# Fitting a nanobody to an integrase DNA-binding domain

A tyrosine projects from a helix at the center of this site, between an isoleucine and a phenylalanine, with a stretch of β-sheet alongside. It belongs to the target, an integrase DNA-binding domain-containing protein from Pasteurellaceae, possibly represented here by a single domain.

Target sequence: MPRTTKPLTNTEVERSKPKEKEYSLSDGNGLTLRIKPNGSKPWLFNYYHPITKKRTNAGLGTYPALSLAQARSIREEYRSFLAQDIATGT

Starting nanobody (VHH) sequence: EVQLLESGGGEVQPGGSLRLSCAASGFTLSDYIMHWYRQAPGKQREWVSTIFDYGNTVYAESVKGRFTISRDNAKNTLYLQMSSLRAEDTAVYYCARLREGNDDPLVWGQGTLVTVKP

Predicted structure:
Amino acid sequence: MPRTTKPLTNTEVERSKPKEKEYSLSDGNGLTLRIKPNGSKPWLFNYYHPITKKRTNAGLGTYPALSLAQARSIREEYRSFLAQDIATGT
Amino acid sequence: EVQLLESGGGEVQPGGSLRLSCAASGFTLSDYIMHWYRQAPGKQREWVSTIFDYGNTVYAESVKGRFTISRDNAKNTLYLQMSSLRAEDTAVYYCARLREGNDDPLVWGQGTLVTVKP
């Protein structure tokens, strides 16, 4: 089974530049940095909601106010919570 | 009309405690991922803590063990309990709800100032 894309580096995040159209960089496991034409770099976390059964795309904050390491911490806490399905009762 | 109103800031001595409140109106707080951020004078705004819609919490390393994010769903209010405060915690503190559509965290409160005196 193939593994996912390479994780982002801090250098990639820091040096990503706006373009005419927005684009995204993936860290894997649902975490994406979007680079908007206006220079904003919001972090997005995409996951499958275990109760509503809907794909959800949650904004976590904007780089550099939320660093790569911090965005990963939020993702990993939520992934750990989701992996505890018995705690959510489904 | 979504509004967030922070309160509870003030001056405190090192090692002291404060509890910040964020009263939410126009939406149900527990349906959203909510955050605390802070901005010291002349510095970039930085993430402090997050509470998820399921109630799990995450903290910036600099505040772990000293700060606790919580909410009271009946009062539609988010809290940040701060203890063991240090001079470097001096900042304006903001609560935030992330926008649906998710490009930026665009719903901010006005902020409440916390000053930790030397």

All structures and binding changes here are computed, not measured, and may be mistaken. Numbering runs sequentially along each chain rather than following an antibody scheme, and residues are the binder's unless marked as the target's.

At the start, framework residues Tyr37 and Trp47 hydrogen-bond to the backbone of target Leu60 and Ala65, respectively. Of the binding loops, CDR2 covers the helix carrying target Tyr78, while CDR1 and CDR3 meet the strand around target Leu60.

## Phe52 to Val, Thr57 to Ala, Val58 to Phe, Asn102 to Phe

Phe52 rests on target Ile74 and Tyr78, and Val58 on target Ser73, Ile74 and Glu77. Thr57 and Asn102 only graze the surface. Computed binding goes down sharply, and the variant has no reliable placement. Shrinking one helix contact while enlarging another may spoil the fit.

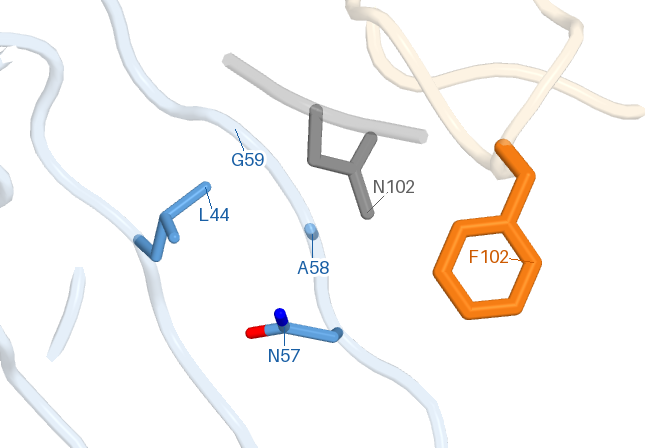
Asn102 to Phe near target Leu44 and Gly59, with the old side chain gray, the new one orange and target residues blue. Only one of the repeated predictions is pictured each time, with dashes for its possible hydrogen bonds; the description keeps to bonds found in a majority of the models.

## Thr50 to Glu, Leu98 to Ile, Asn102 to Pro, Pro105 to Lys

Leu98 lies against target Gly59 and Leu60. The others make glancing contacts, Thr50 with target Ile74. Against the starting design, computed binding goes far down, leaving the complex uncertain. A charge beside a hydrophobic residue could be costly, as could moving a backbone-stiffening proline within CDR3.

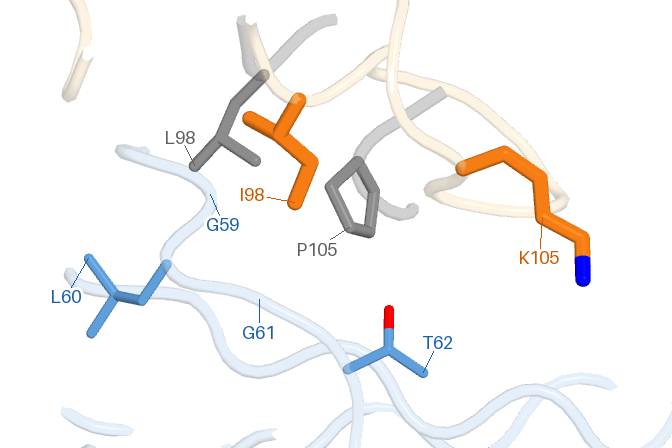
Leu98 to Ile and Pro105 to Lys along target Gly59 through Thr62.

## Phe52 to Tyr, Asp53 to Gly, Tyr54 to Arg, Asp104 to Glu

Beside Phe52's helix contacts, Tyr54 covers target Pro50, Ile51, Tyr78 and Phe81. Both aspartates touch the target only lightly. Computed binding drops steeply, with no dependable pose, so the starting design stays. Added polarity may suit this largely hydrophobic patch poorly.

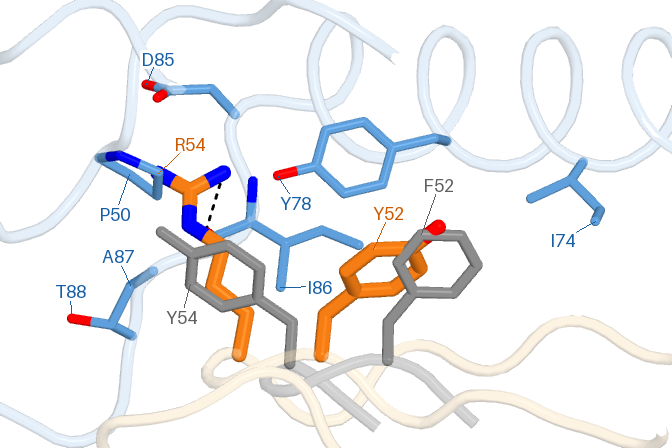
Tyr54 to Arg and Phe52 to Tyr with target Pro50, Ile74 and Tyr78.

## Tyr54 to Val, Asn56 to Ile

Tyr54 spans the patch from target Pro50 to Phe81, and Asn56 meets target Glu77 and Phe81. Computed binding goes up by a large margin, making this the best design so far.

Val54 now contacts target His49 and Phe81, and Ile56 target Tyr78 and Phe81. Phe52 gains target Phe45 and Tyr47, although Asp103 loses its salt bridge to target Arg34. Compact nonpolar side chains may let CDR2 settle closer, but neither swap can be credited alone.

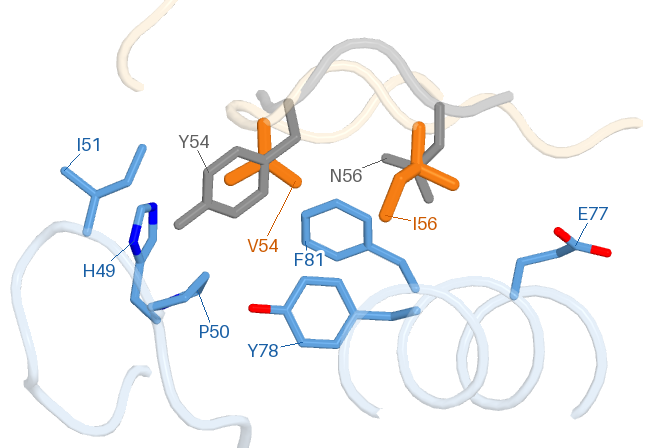
Tyr54 to Val and Asn56 to Ile with target His49, Tyr78 and Phe81.

## Val54 to Ile, Pro105 to Gly

Val54 touches target His49 and Phe81, while Pro105 now sits on target Pro42. Computed binding holds about level, and the swaps are not kept. Ile54 meets target Pro50, Tyr78 and Phe81. Gly105 has no steady partner, but Asp104 picks up target Lys36 and Pro42, perhaps compensating.

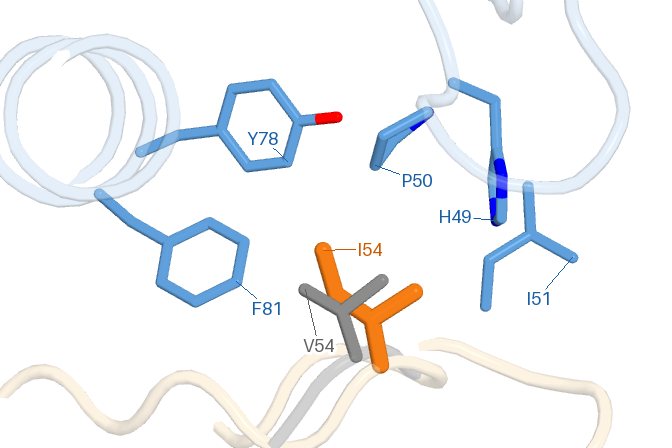
Val54 to Ile among target Pro50, Tyr78 and Phe81.

## Ile33 to Met, Asp53 to Arg, Leu98 to Ile, Asn102 to Thr

Ile33 contacts target Tyr47 and Ala58, Asp53 hydrogen-bonds to target His49, and Leu98 rests on target Gly59. Asn102 is peripheral. Computed binding goes down heavily, and no clear arrangement emerges. One plausible cause is replacing a short hydrogen-bond acceptor with long, positive arginine.

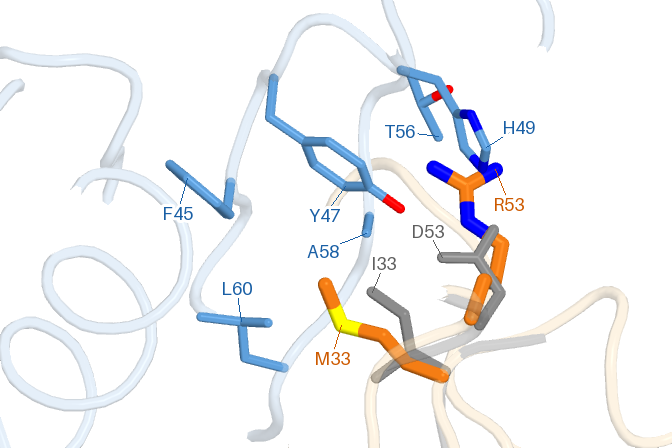
Ile33 to Met and Asp53 to Arg near target Tyr47, His49 and Ala58.

## Ile33 to Gln, Asn102 to Phe

Ile33 lies on the sheet at target Tyr47 and Ala58, while Asn102 brushes target Arg34 and Lys36. The pair sends computed binding far down, without a trustworthy structure. Glutamine may bury an unpartnered amide, though the new CDR3 ring could also be responsible.

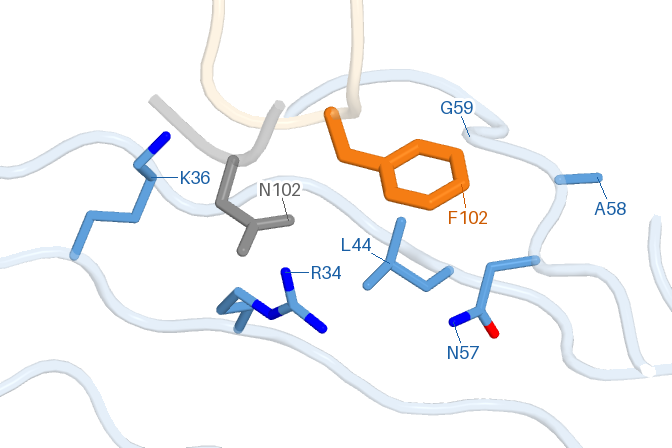
Asn102 to Phe with target Arg34, Lys36 and Leu44.

## Ile33 to Trp, Asp53 to Val

These swaps replace Ile33's contact with the sheet and Asp53's hydrogen bond to target His49. Computed binding falls sharply, and the new contacts cannot be assigned. Valine's side chain cannot make that bond, and tryptophan may be too bulky.

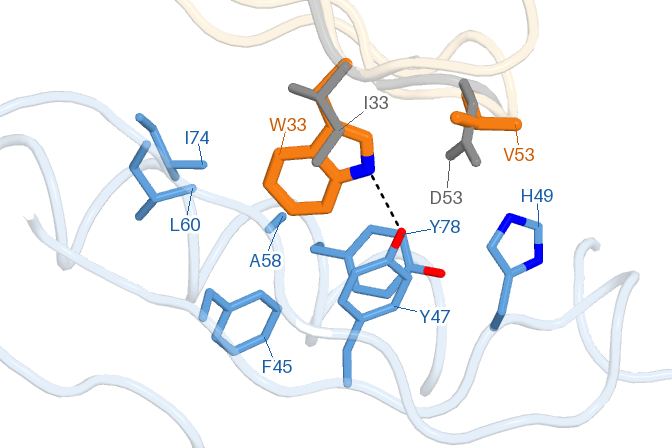
Ile33 to Trp and Asp53 to Val with target Phe45, Tyr47 and His49.

## Phe52 to Trp, Val54 to Ile, Ile56 to Trp, Leu106 to Thr

Phe52 contacts target Phe45, Tyr47, Ile74 and Tyr78. Val54 and Ile56 share target Phe81, and Leu106 covers target Leu60 and Gly61. Computed binding goes down a long way.

Both tryptophans keep their predecessors' partners and Ile54 shifts to target Pro50 and Ile51, but Thr106 loses steady contact. The larger rings appear to add little to offset that loss.

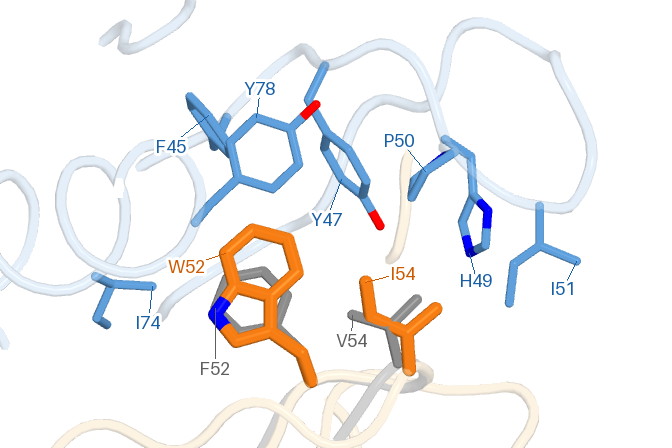
Phe52 to Trp and Val54 to Ile with target Tyr47, Pro50 and Tyr78.

## Ile33 to Trp, His35 to Ile, Val54 to Ala, Asp103 to Trp

Ile33 faces the sheet, His35 touches target Leu60, Val54 meets target His49 and Phe81, and Asp103 forms a salt bridge with target Lys36. The result is a large fall in computed binding, with the pose unresolved. Disturbed packing and the removed charge are both possible causes.

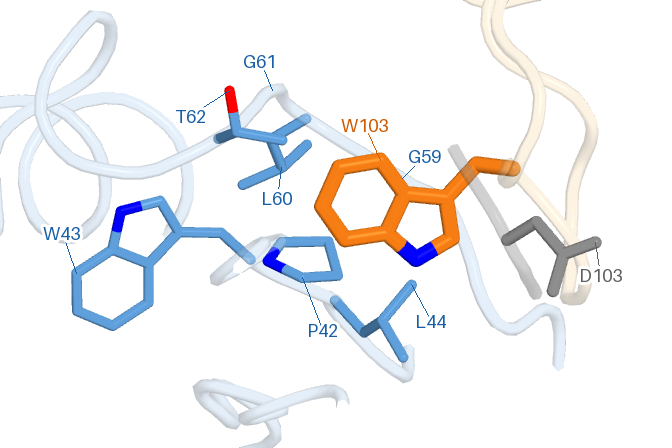
Asp103 to Trp near target Pro42, Leu44 and Gly59.

## Phe52 to Trp, Val54 to Glu, Leu98 to His, Pro105 to Gln

Phe52 and Val54 sit among the target's aromatic residues, with Leu98 on target Gly59 and Pro105 on target Pro42. Computed binding goes down steeply, and the binder cannot be placed with confidence. Crowding at position 52 or a partly buried charge at 54 may contribute.

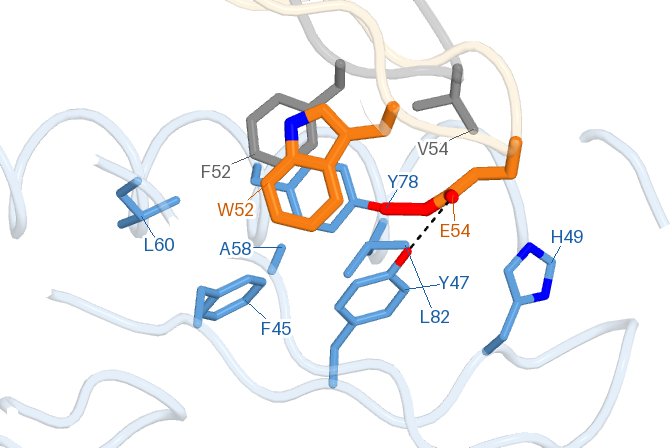
Phe52 to Trp and Val54 to Glu with target Tyr47, His49 and Tyr78.

## Ile33 to Phe, Ile56 to Gly

Ile33 reaches target Tyr47 and Ala58, while Ile56 lies on target Tyr78 and Phe81. Computed binding goes up, and this variant becomes the best design so far.

Phe33 keeps the old contacts and adds target Phe45, Leu60 and Tyr78, bridging sheet and helix. Phe52 trades target Phe45 and Tyr47 for target Glu77, and Glu100 gains a salt bridge to target Lys36. Gly56 hardly touches the target. The new ring plausibly fills a hydrophobic pocket, although glycine may help by making room.

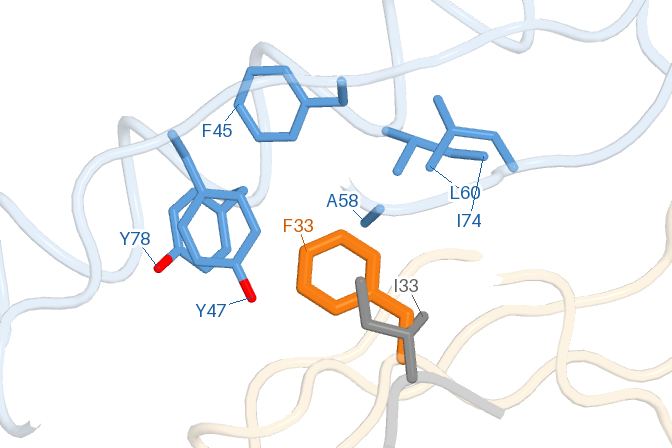
Ile33 to Phe among target Phe45, Tyr47, Leu60 and Tyr78.

## Phe33 to Tyr, Phe52 to Thr

Phe33 occupies that pocket, and Phe52 covers target Ile74, Glu77 and Tyr78. Computed binding drops far below the best design so far.

Tyr33 gains target Ile74 but misses target Phe45, and Thr52 retains only target Tyr78. His35 loses a hydrogen bond to the backbone of target Gly59, and Glu100 its salt bridge. The added hydroxyl may displace the ring, while threonine covers less of the helix.

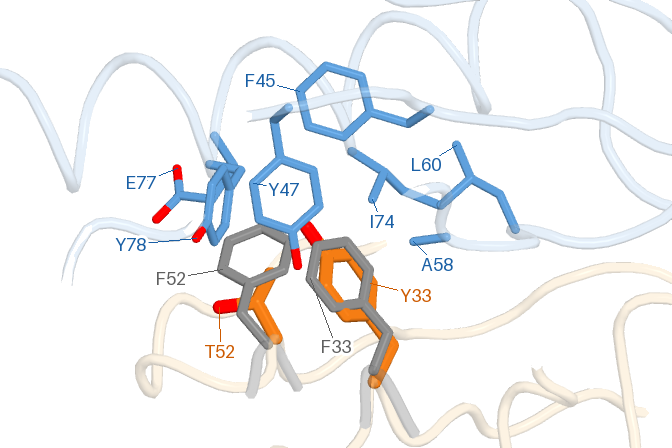
Phe33 to Tyr and Phe52 to Thr with target Phe45, Ile74 and Tyr78.

## Phe33 to Ile, His35 to Trp

Next to Phe33 in the pocket, His35 bonds to target Gly59 and leans on target Leu60. Computed binding goes down greatly, with no credible pose. Isoleucine probably gives up the ring's reach, and tryptophan may not fit against the strand.

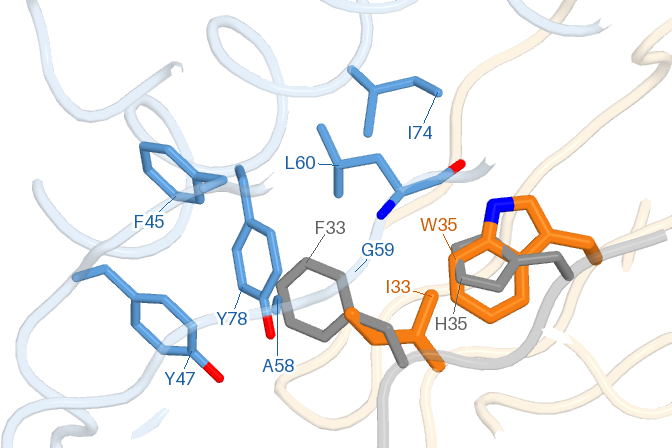
Phe33 to Ile and His35 to Trp with target Phe45, Gly59 and Leu60.

## Leu98 to His, Arg99 to Leu

Leu98 touches target Gly59, and Arg99 skims target Thr56, Asn57 and Gly59. Computed binding is essentially unchanged, so neither swap carries forward. His98 adds target Ala58, Leu99 finds no steady partner, and Pro105 gains target Pro42, Gly59 and Gly61. Glu100 lets go of target Lys36 and Pro42, so gains and losses may cancel.

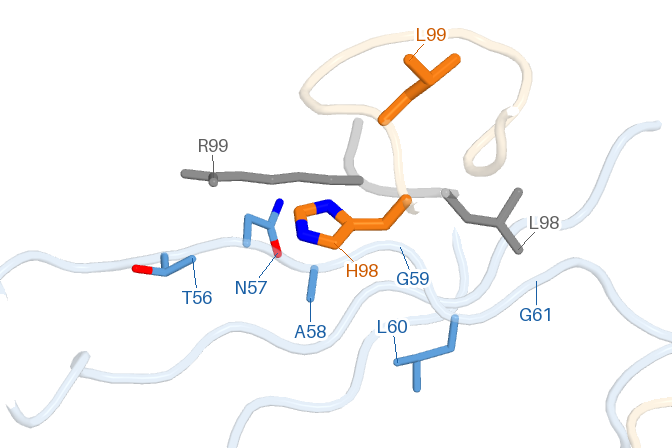
Leu98 to His and Arg99 to Leu along target Thr56 through Gly61.

## Phe52 to Leu, Val54 to Thr

Phe52 lies along the helix, and Val54 now contacts target Pro50, Tyr78 and Phe81. Computed binding stays about the same, and the best design so far stands. Leu52 releases target Ile74, which Phe33 and Thr50 take up, and Thr54 keeps target Tyr78 and Phe81. With Phe33 present, position 52 seems not to need a ring.

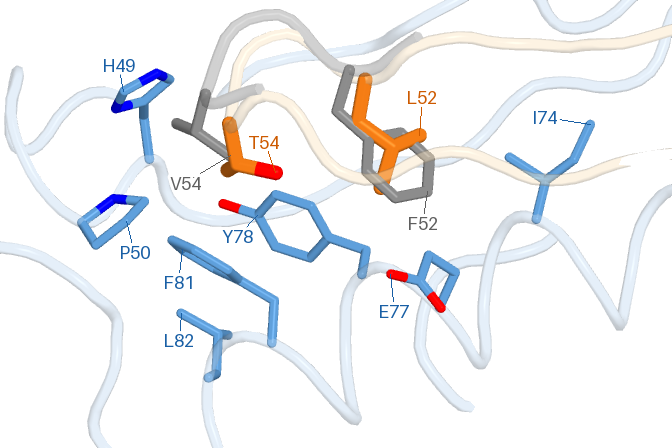
Val54 to Thr and Phe52 to Leu with target Glu77, Tyr78 and Phe81.

## Phe33 to Leu, Phe52 to Leu, Val54 to Tyr, Gly56 to Glu

Phe33, Phe52 and Val54 surround target Tyr78, while Gly56 just reaches target Phe81. These swaps take computed binding sharply down. Tyr54 and Glu56 both contact target Phe81, but Leu33 only grazes the pocket, and Asp53's hydrogen bond moves from target His49 to target Tyr78. An underfilled pocket is a likely contributor.

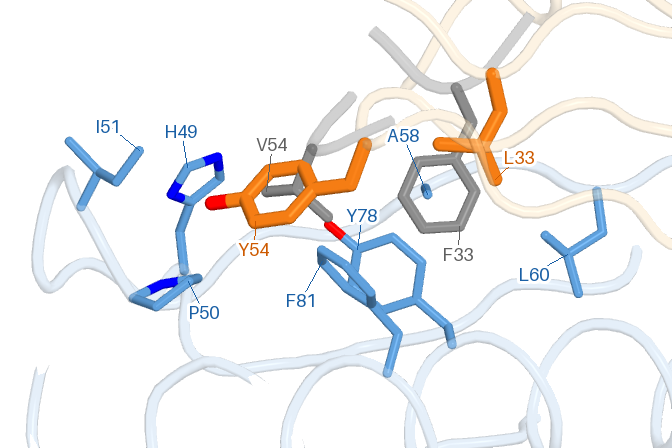
Val54 to Tyr and Phe33 to Leu with target His49, Leu60 and Phe81.

## Phe33 to Tyr, His35 to Asp

Phe33 and His35 both rest on target Leu60, with His35 also bonded to target Gly59. Computed binding goes far down, and the geometry is left in doubt. Burying a hydroxyl and a carboxylate here would probably strip them of water without supplying good partners.

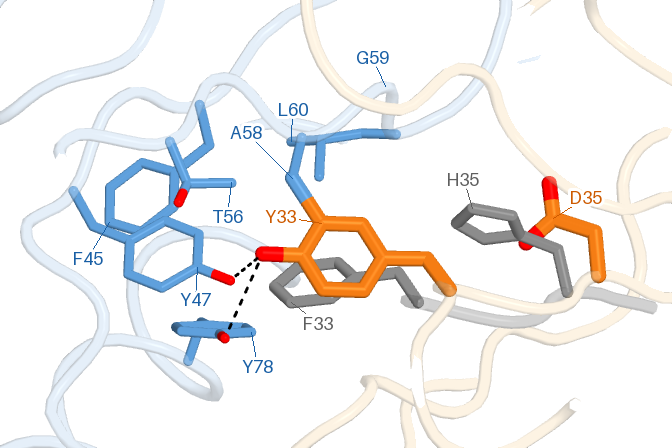
Phe33 to Tyr and His35 to Asp with target Tyr47, Gly59 and Leu60.

## Phe52 to Leu, Leu98 to Gly, Gly101 to Asp, Pro105 to Gly

Phe52 contacts target Ile74, Glu77 and Tyr78, and Leu98 target Gly59. Neither Gly101 nor Pro105 has a steady partner. Computed binding goes up, and all four swaps are kept.

Leu52 holds target Glu77 and Tyr78, Phe33 and Thr50 gain target Ile74, and Leu106 gains target Leu60. The new CDR3 residues make little or no contact, and Glu100 loses its salt bridge. Since Leu52 brought no gain alongside Thr54, a reshaped CDR3 may be helping, but the contacts do not settle the cause.

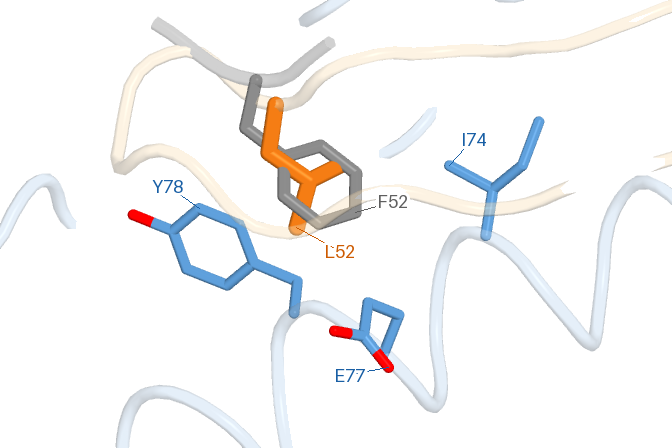
Phe52 to Leu with target Ile74, Glu77 and Tyr78.

## What this target wants from a binder

That last variant is the best overall, with computed binding far above the start and a confidently predicted interface. It carries Ile33 to Phe, Phe52 to Leu, Tyr54 to Val, Asn56 to Gly, Leu98 to Gly, Gly101 to Asp and Pro105 to Gly.

Final sequence: EVQLLESGGGEVQPGGSLRLSCAASGFTLSDYFMHWYRQAPGKQREWVSTILDVGGTVYAESVKGRFTISRDNAKNTLYLQMSSLRAEDTAVYYCARGREDNDDGLVWGQGTLVTVKP

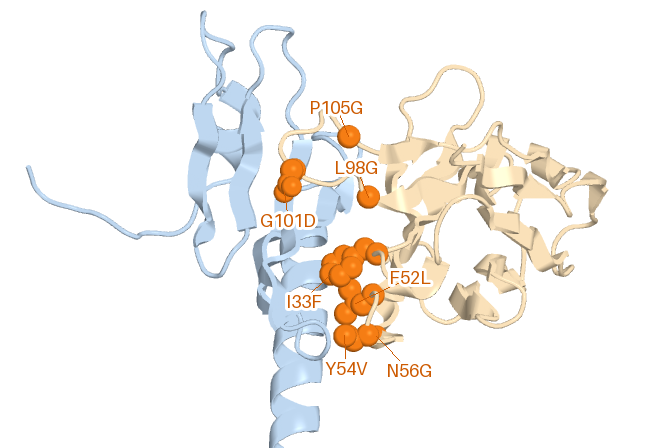
The final complex, with the target pale blue, the binder pale orange and side chains that differ from the start as orange spheres.

The predictions favor phenylalanine at binder position 33, in the pocket lined by target Phe45, Tyr47, Ala58, Leu60, Ile74 and Tyr78. Hydrogen bonds surround it: His35, Tyr37 and Trp47 engage the target's backbone, and Asp53 engages target Tyr47 and His49. Tyr37 and Trp47 are never varied, so their importance is inferred from structure alone.

Along the helix, the favored side chains are moderate in size and mostly nonpolar: leucine or phenylalanine at 52, valine at 58, and valine at 54, where isoleucine and threonine also appear tolerable. Position 56 can do without a side chain when Phe33 is present. In CDR3, Leu106 covers target Leu60 and Gly61, whereas salt bridges to target Arg34 and Lys36 seem dispensable.

Computed binding is much lower in variants that put tryptophan at 33 or 52, exchange Phe33 for tyrosine or an aliphatic residue, place a charge at 54, or replace His35 or Asp53. Each of those changes comes with other swaps, so they are best treated as risks to avoid, with their individual costs still unknown.